User: My target is a RusA family crossover junction endodeoxyribonuclease from Eubacteriales: MEYKFTIPRIPGMNEYTDANRAHYGKGGRMKKKYEDEIIAHIRKQIPSVHMLTKPVLIYYQFYEINGRRDNDNILSCAAKFVQDSLKRAWIIRDDGQKYIPHFYFDTFVDKENPRIEVTITELTEEQAKMTLRELFKDLETG

The starting design is an 82-residue minibinder: MTPEELAVEALRAAGRLPREPIAVEVDGVRVELQARPEEYDGEKEVSVFAWVRDDYVIVSLDRDGLRAAGFSDETIDEFLAQ

A model of the two together, with the target as the first chain:
Amino acid sequence: MEYKFTIPRIPGMNEYTDANRAHYGKGGRMKKKYEDEIIAHIRKQIPSVHMLTKPVLIYYQFYEINGRRDNDNILSCAAKFVQDSLKRAWIIRDDGQKYIPHFYFDTFVDKENPRIEVTITELTEEQAKMTLRELFKDLETG
Amino acid sequence: MTPEELAVEALRAAGRLPREPIAVEVDGVRVELQARPEEYDGEKEVSVFAWVRDDYVIVSLDRDGLRAAGFSDETIDEFLAQ
Repeated sequence: MEYKFTIPRIPGMNEYTDANRAHYGKGGRMKKKYEDEIIAHIRKQIPSVHMLTKPVLIYYQFYEINGRRDNDNILSCAAKFVQDSLKRAWIIRDDGQKYIPHFYFDTFVDKENPRIEVTITELTEEQAKMTLRELFKDLETG
Repeated sequence: MTPEELAVEALRAAGRLPREPIAVEVDGVRVELQARPEEYDGEKEVSVFAWVRDDYVIVSLDRDGLRAAGFSDETIDEFLAQ
């Protein structure tokens, strides 16, 4: 019901936008490069997981080299790359709200080991319809 | 050979672009591979998803790469048309 994997740091929105400006169409190739790496990490770490049928809650733990990147810069690119990778790897059918009704994140500093830790939790249909606040309260009480 | 090179050699040895996973042996190494048509930045290509020993790799082959892997333009066009 819960699946975990770790991937290396992914570029933020500013880095992705800069790559796209520097070369027409280069942004799609850059995104593909990172998705291929993410998929390789997922496959090695959770090789038995294929096509989850339940909606999921995704928790991102961003371990940054310093506190300089803004949260929206981190999240807007890295979360999208991870979610698109899960779709390309046939782990989720789609990344829309039906299949990923909720996700949340925290940021930390770890200069020596920058990384993203991803936790995927399968939800019941009832849990998927909750707000995050309700969901966390429900998970706490059991 | 690198895992990426082994994946391409396995594709060449298979002689086809497999949509479902197949296994091919190259130089004593078992390679499990699958190919998909994908499109990035308006350009069509084939992505080869492969298990090579303990590594999972994805190799991108454009038309020139597919020709170099031994595939005819007819086979390439047919695969990309799906």

How does it sit on the target?

Advisor: It lays three strands across a largely helical surface. Binder Glu38, Glu43, Glu45 and Asp55 form salt bridges with target lysines and arginines, while binder Tyr40, Trp51, Tyr56 and Ile58 supply packing. All structures, and every gain or loss of binding, are computed rather than measured.

User: Does D41N+E45R bind better or worse than this parent sequence?

Advisor: Far worse, by prediction, with no reliable placement on the target. Binder Asp41 hydrogen-bonds to the backbone of target Gly28 and Arg29, and binder Glu45 pairs with target Arg29 and Lys32. Removing both acids and adding arginine probably turns attraction into repulsion.

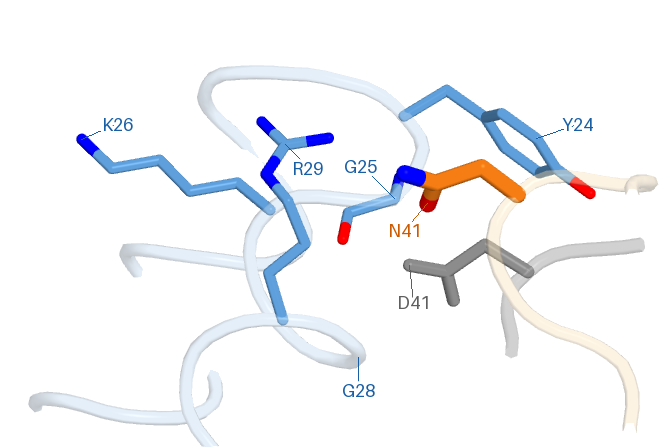
D41N near target Lys26, Gly28 and Arg29, with the old side chain gray, the new one orange and target residues blue. Throughout, dashed lines are the polar contacts of just the one model drawn; the text follows the consensus of the predictions, so the two can differ.

User: Is E43R+Y56H beneficial, detrimental or neutral?

Advisor: Strongly detrimental in the model, leaving the pose uncertain. Binder Glu43 pairs with target Arg29, and binder Tyr56 lies against target Ile39, Ala40 and Arg43. The reversed charge and the smaller ring could both contribute.

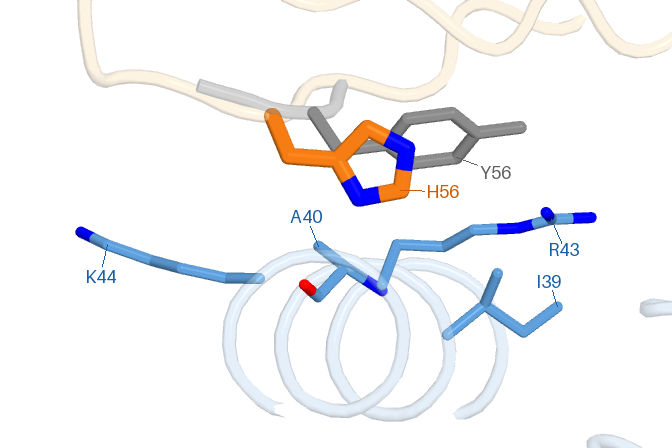
Y56H beside target Ile39, Ala40, Arg43 and Lys44.

User: Is E38R+F49I better, worse or the same?

Advisor: Predicted to be far worse, without a settled pose. Binder Glu38 forms a salt bridge with target Arg88, which binder Phe49 only grazes. Facing arginines would plausibly repel, though the isoleucine's share cannot be separated.

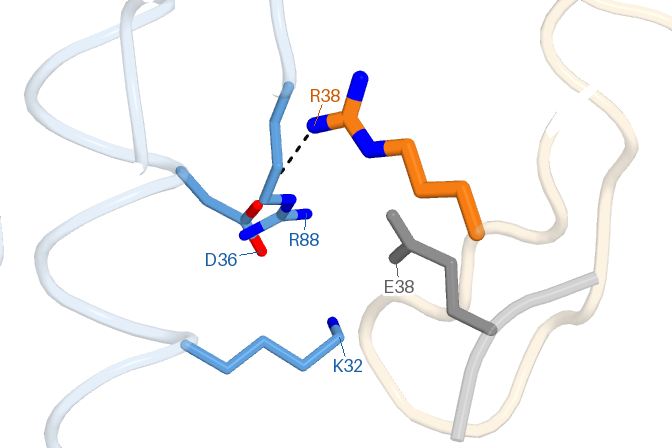
E38R with target Lys32, Asp36 and Arg88.

User: Characterise the effect of E38N+Y56F.

Advisor: Unfavourable: predicted binding suffers, and the placement becomes doubtful. Asparagine cannot keep the salt bridge to target Arg88, while phenylalanine retains the ring that meets target Ile39 but lacks the hydroxyl. Either loss may matter.

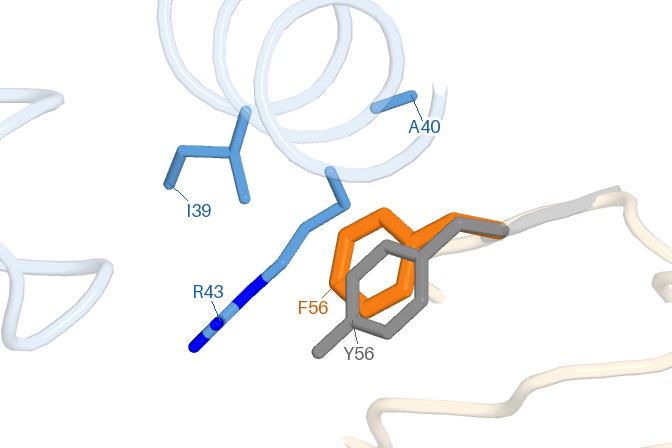
Y56F laid onto the parent's pose, near target Ile39, Ala40 and Arg43.

User: If I order I58D+S60N, should I expect better or worse binding?

Advisor: Expect much worse; no dependable pose emerges. Binder Ile58 rests against target Asp36 and Ile39, where aspartate would probably bring repulsion and lose hydrophobic contact. Asparagine may also disturb binder Ser60's hydrogen bond to target Lys32.

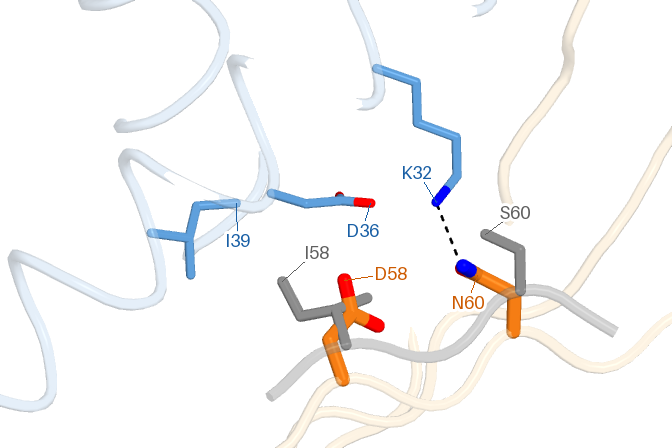
I58D+S60N with target Lys32, Asp36 and Ile39.

User: Which label fits K44R+S60T: beneficial, detrimental or neutral?

Advisor: Beneficial, as computed, so this variant becomes the parent sequence. Binder Thr60 keeps the hydrogen bond to target Lys32, and binder Tyr40 gains one to target Glu35. Binder position 44 has no lasting contact before or after. Threonine's preference for strands may help, but neither mutation is tested alone.

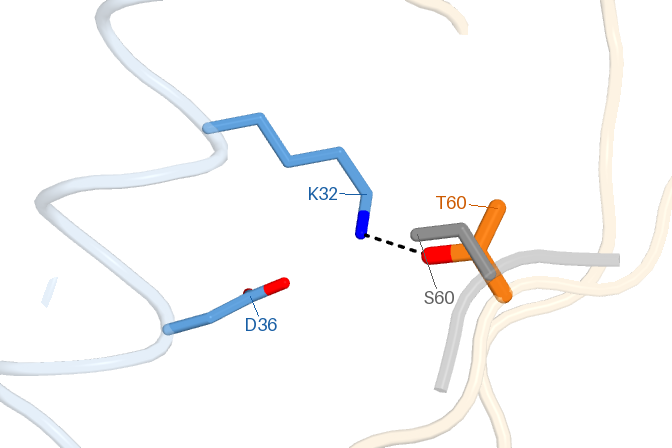
S60T beside target Lys32 and Asp36.

User: Is Y40Q+W51I better than, worse than or the same as that new parent?

Advisor: Far worse in the prediction, with the binding mode unresolved. Binder Tyr40 lies against target Gly28 and Lys32 and hydrogen-bonds to Glu35 and Arg88; binder Trp51 covers target Arg43 and Pro47. Losing both rings likely removes too much packing surface.

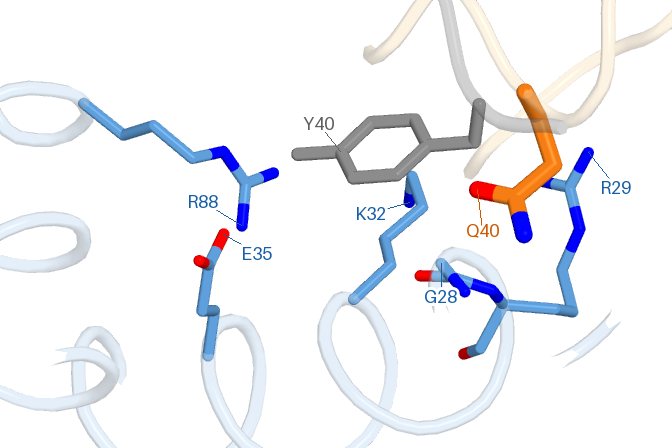
Y40Q laid onto the parent's pose, among target Gly28, Lys32, Glu35 and Arg88.

User: What effect does P21L+A35S have?

Advisor: Very favourable: modelled binding improves greatly, and both mutations join the parent sequence. Neither original residue holds a steady target contact, nor does binder Leu21, and binder Ser35 just brushes target Trp90. Binder Phe49 now settles against that tryptophan, while salt bridges from binder Glu45 to target Lys32 and binder Asp55 to target Lys44 disappear. These contacts do not explain so large a gain.

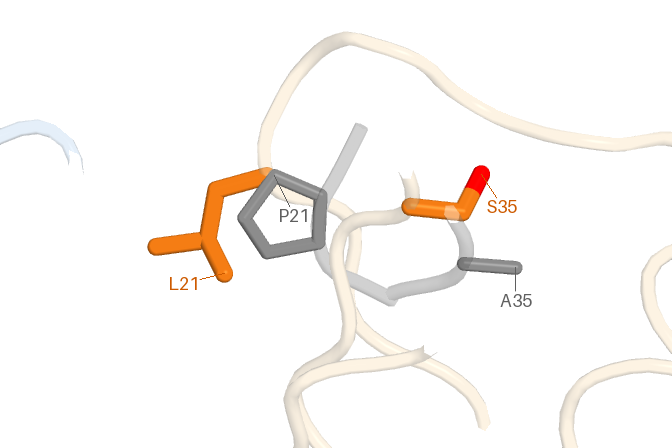
A35S and P21L, with no target residue near enough to draw.

User: Would R36D+W51E bind better or worse?

Advisor: Far worse; predicted binding drops and the pose is unreliable. Binder Arg36 hydrogen-bonds to target Arg88's backbone and leans on target Trp90, while binder Trp51 meets target Arg43 and Pro47. Even on this basic surface, short acids apparently cannot replace that packing.

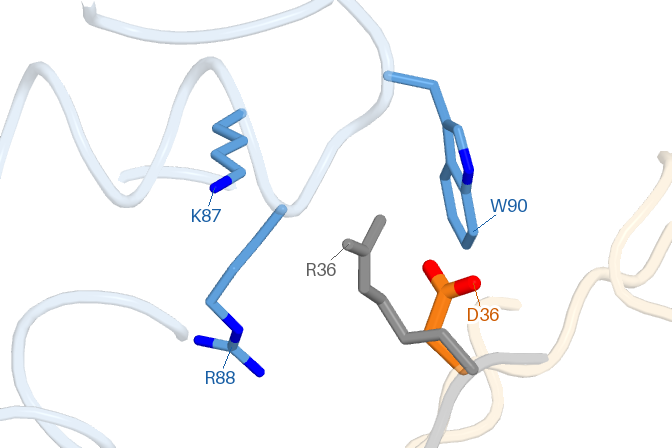
R36D laid onto the parent's pose, near target Lys87, Arg88 and Trp90.

User: Choose a label for E45D+F49W: beneficial, detrimental or neutral.

Advisor: Detrimental, by prediction. Binder Asp45 keeps the salt bridge to target Arg29, but the ring at binder position 49 trades target Trp90 for Ile39, Arg88 and Ala89. Binder Glu43, Ser47 and Asp55 gain polar contacts, whereas binder Gln34 and Glu38 lose packing and Tyr40 loses its backbone hydrogen bond to target Arg29. The pair may shift the fit in a way the new contacts cannot repay.

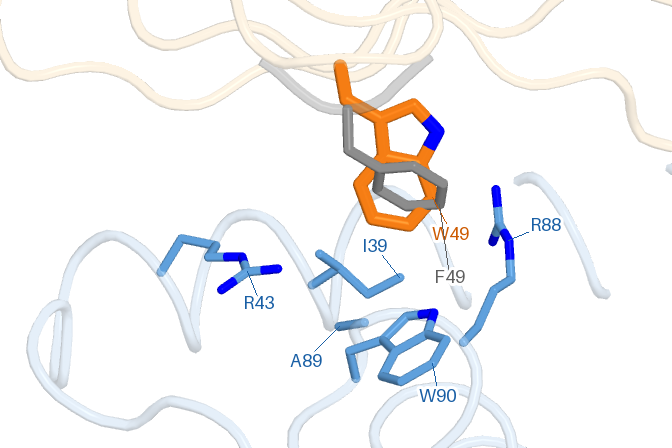
F49W among target Ile39, Arg88, Ala89 and Trp90.

User: Does D41L+I58R come out better, worse or the same?

Advisor: Much worse in the model, which cannot place it reliably. Leucine cannot reproduce binder Asp41's hydrogen bonds to the target backbone or its salt bridge, in this parent, to target Arg29. Arginine might pair with target Asp36, but probably fits poorly where binder Ile58 meets target Ile39.

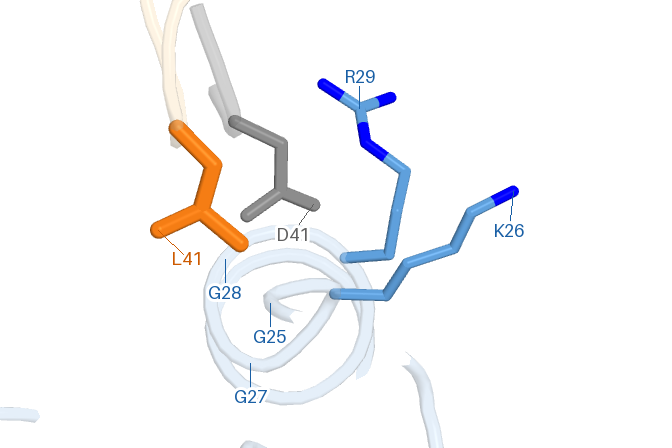
D41L laid onto the parent's pose, beside target Lys26, Gly28 and Arg29.

User: How would you characterise Y40Q+Y56D?

Advisor: Highly unfavourable: computed binding suffers, with no clear pose. Binder Tyr40 spans target Gly28, Arg29, Lys32 and Arg88, and binder Tyr56 covers target Ile39 and Arg43. Smaller polar side chains presumably leave both patches underfilled.

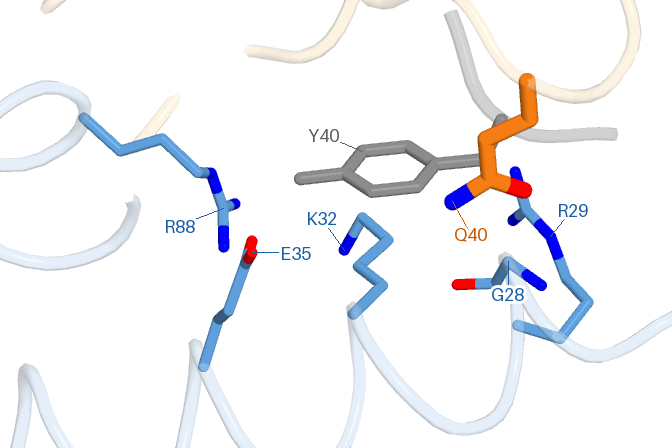
Y40Q laid onto the parent's pose, with target Arg29, Lys32, Glu35 and Arg88.

User: I'm considering Q34R+Y40W. Does it bind better or worse?

Advisor: Better; predicted binding improves, making this the parent sequence. Binder Arg34 rests on target Trp90, as glutamine does. Binder Trp40 gives up tyrosine's hydrogen bonds to target Glu35 and Arg88, but keeps most of the packing and reaches target Lys31. Binder Ser47 and Phe49 gain contacts with target Arg88, while binder Asp41 loses its salt bridge. Aromatic surface may matter more than the hydroxyl, though either mutation could be responsible.

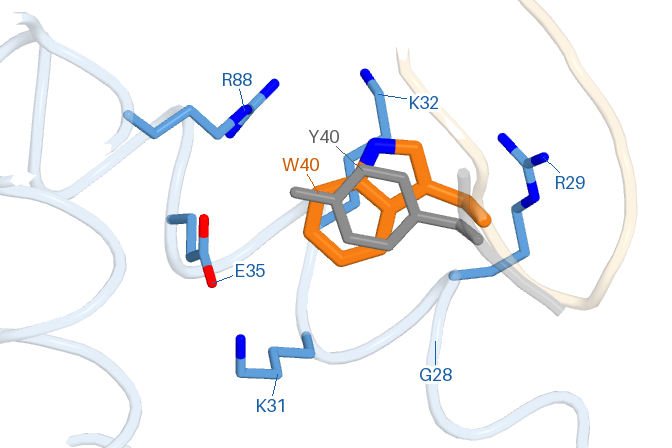
Y40W among target Gly28, Lys31, Lys32 and Arg88.

User: Is D41T+I58H beneficial, detrimental or neutral?

Advisor: Severely detrimental, as modelled, with an uncertain placement. Threonine probably cannot match binder Asp41's hold on the backbone of target Gly28 and Arg29. Histidine is flatter and more polar than binder Ile58, and may sit badly against target Ile39.

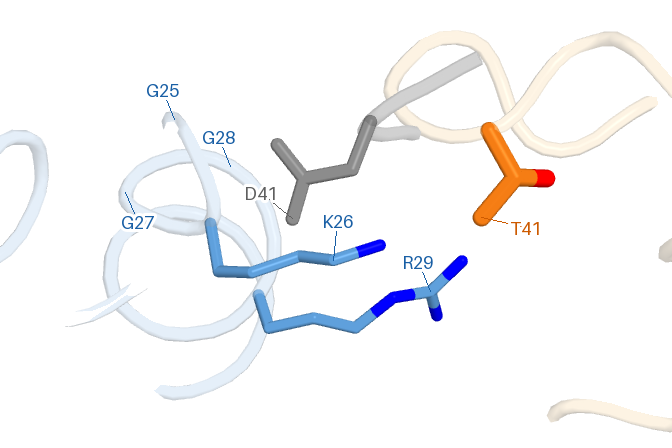
D41T laid onto the parent's pose, near target Lys26, Gly28 and Arg29.

User: Is R36E+E45I better, worse or the same?

Advisor: Predicted to be far worse, and no trustworthy pose remains. Isoleucine cannot form binder Glu45's salt bridge to target Arg29. Glutamate likely lacks the reach with which binder Arg36 covers target Arg88 and Trp90.

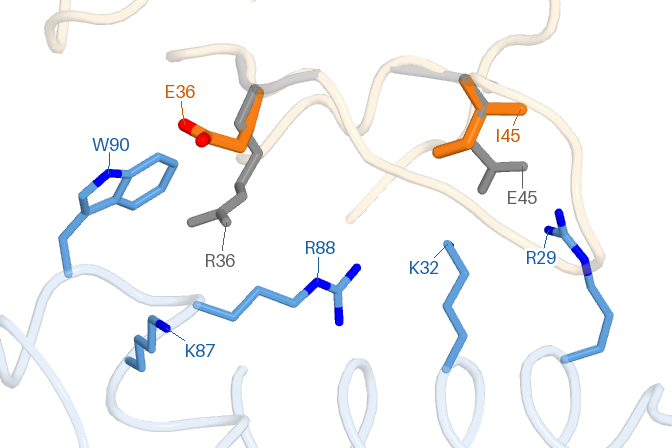
R36E+E45I laid onto the parent's pose, with target Arg29, Lys32, Arg88 and Trp90.

User: Describe the effect of R36A+F49L.

Advisor: Very unfavourable: expected binding falls sharply and the arrangement is unclear. Binder Arg36 and Phe49 both press against target Arg88 and Trp90, so shrinking them together probably uncovers that patch.

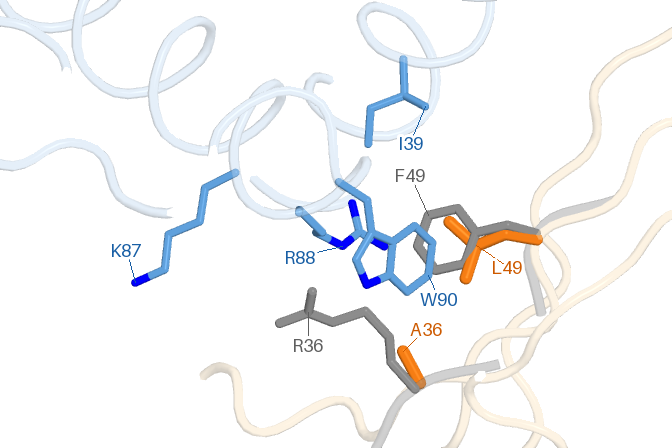
R36A+F49L laid onto the parent's pose, near target Ile39, Arg88 and Trp90.

User: Which design is best overall?

Advisor: The one carrying P21L+Q34R+A35S+Y40W+K44R+S60T. It has a confidently modelled interface and is predicted to bind far better than the start: MTPEELAVEALRAAGRLPRELIAVEVDGVRVELRSRPEEWDGEREVSVFAWVRDDYVIVTLDRDGLRAAGFSDETIDEFLAQ

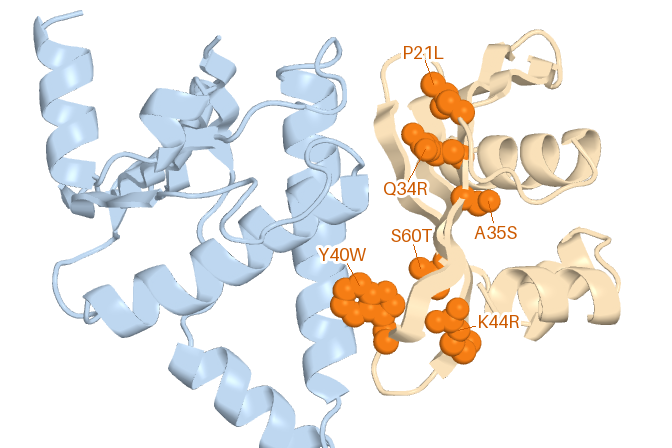
The whole final complex, target pale blue and binder pale orange, with side chains that differ from the start as orange spheres.

User: What does this target want from a binder?

Advisor: The predictions favour well-placed acids alongside broad packing surfaces, though paired mutations make each position's role an inference. Binder Glu38 and Glu45 pair with target Arg88 and Arg29 respectively, and binder Asp41 holds the target backbone at Gly28 and Arg29.

For packing, they favour a large aromatic at binder position 40 against target Lys31 and Lys32, with binder Arg34, Arg36 and Phe49 around target Trp90. Aromatic Trp51 and Tyr56 and branched Ile58 on the binder cover the target's Ile39 and Arg43 patch. Small hydroxyl residues at binder positions 47 and 60 hydrogen-bond to target Arg88 and Lys32. Binder Leu21 and Ser35 are favoured together, for unclear reasons.

The predictions argue against neutralising or reversing the interface acids, shrinking the aromatics or Arg36, and putting charged or polar residues at binder position 58. Nor is extra bulk or negative charge automatically useful: the variant with binder Trp49 fares worse, as does every variant that replaces a packing residue with an acid.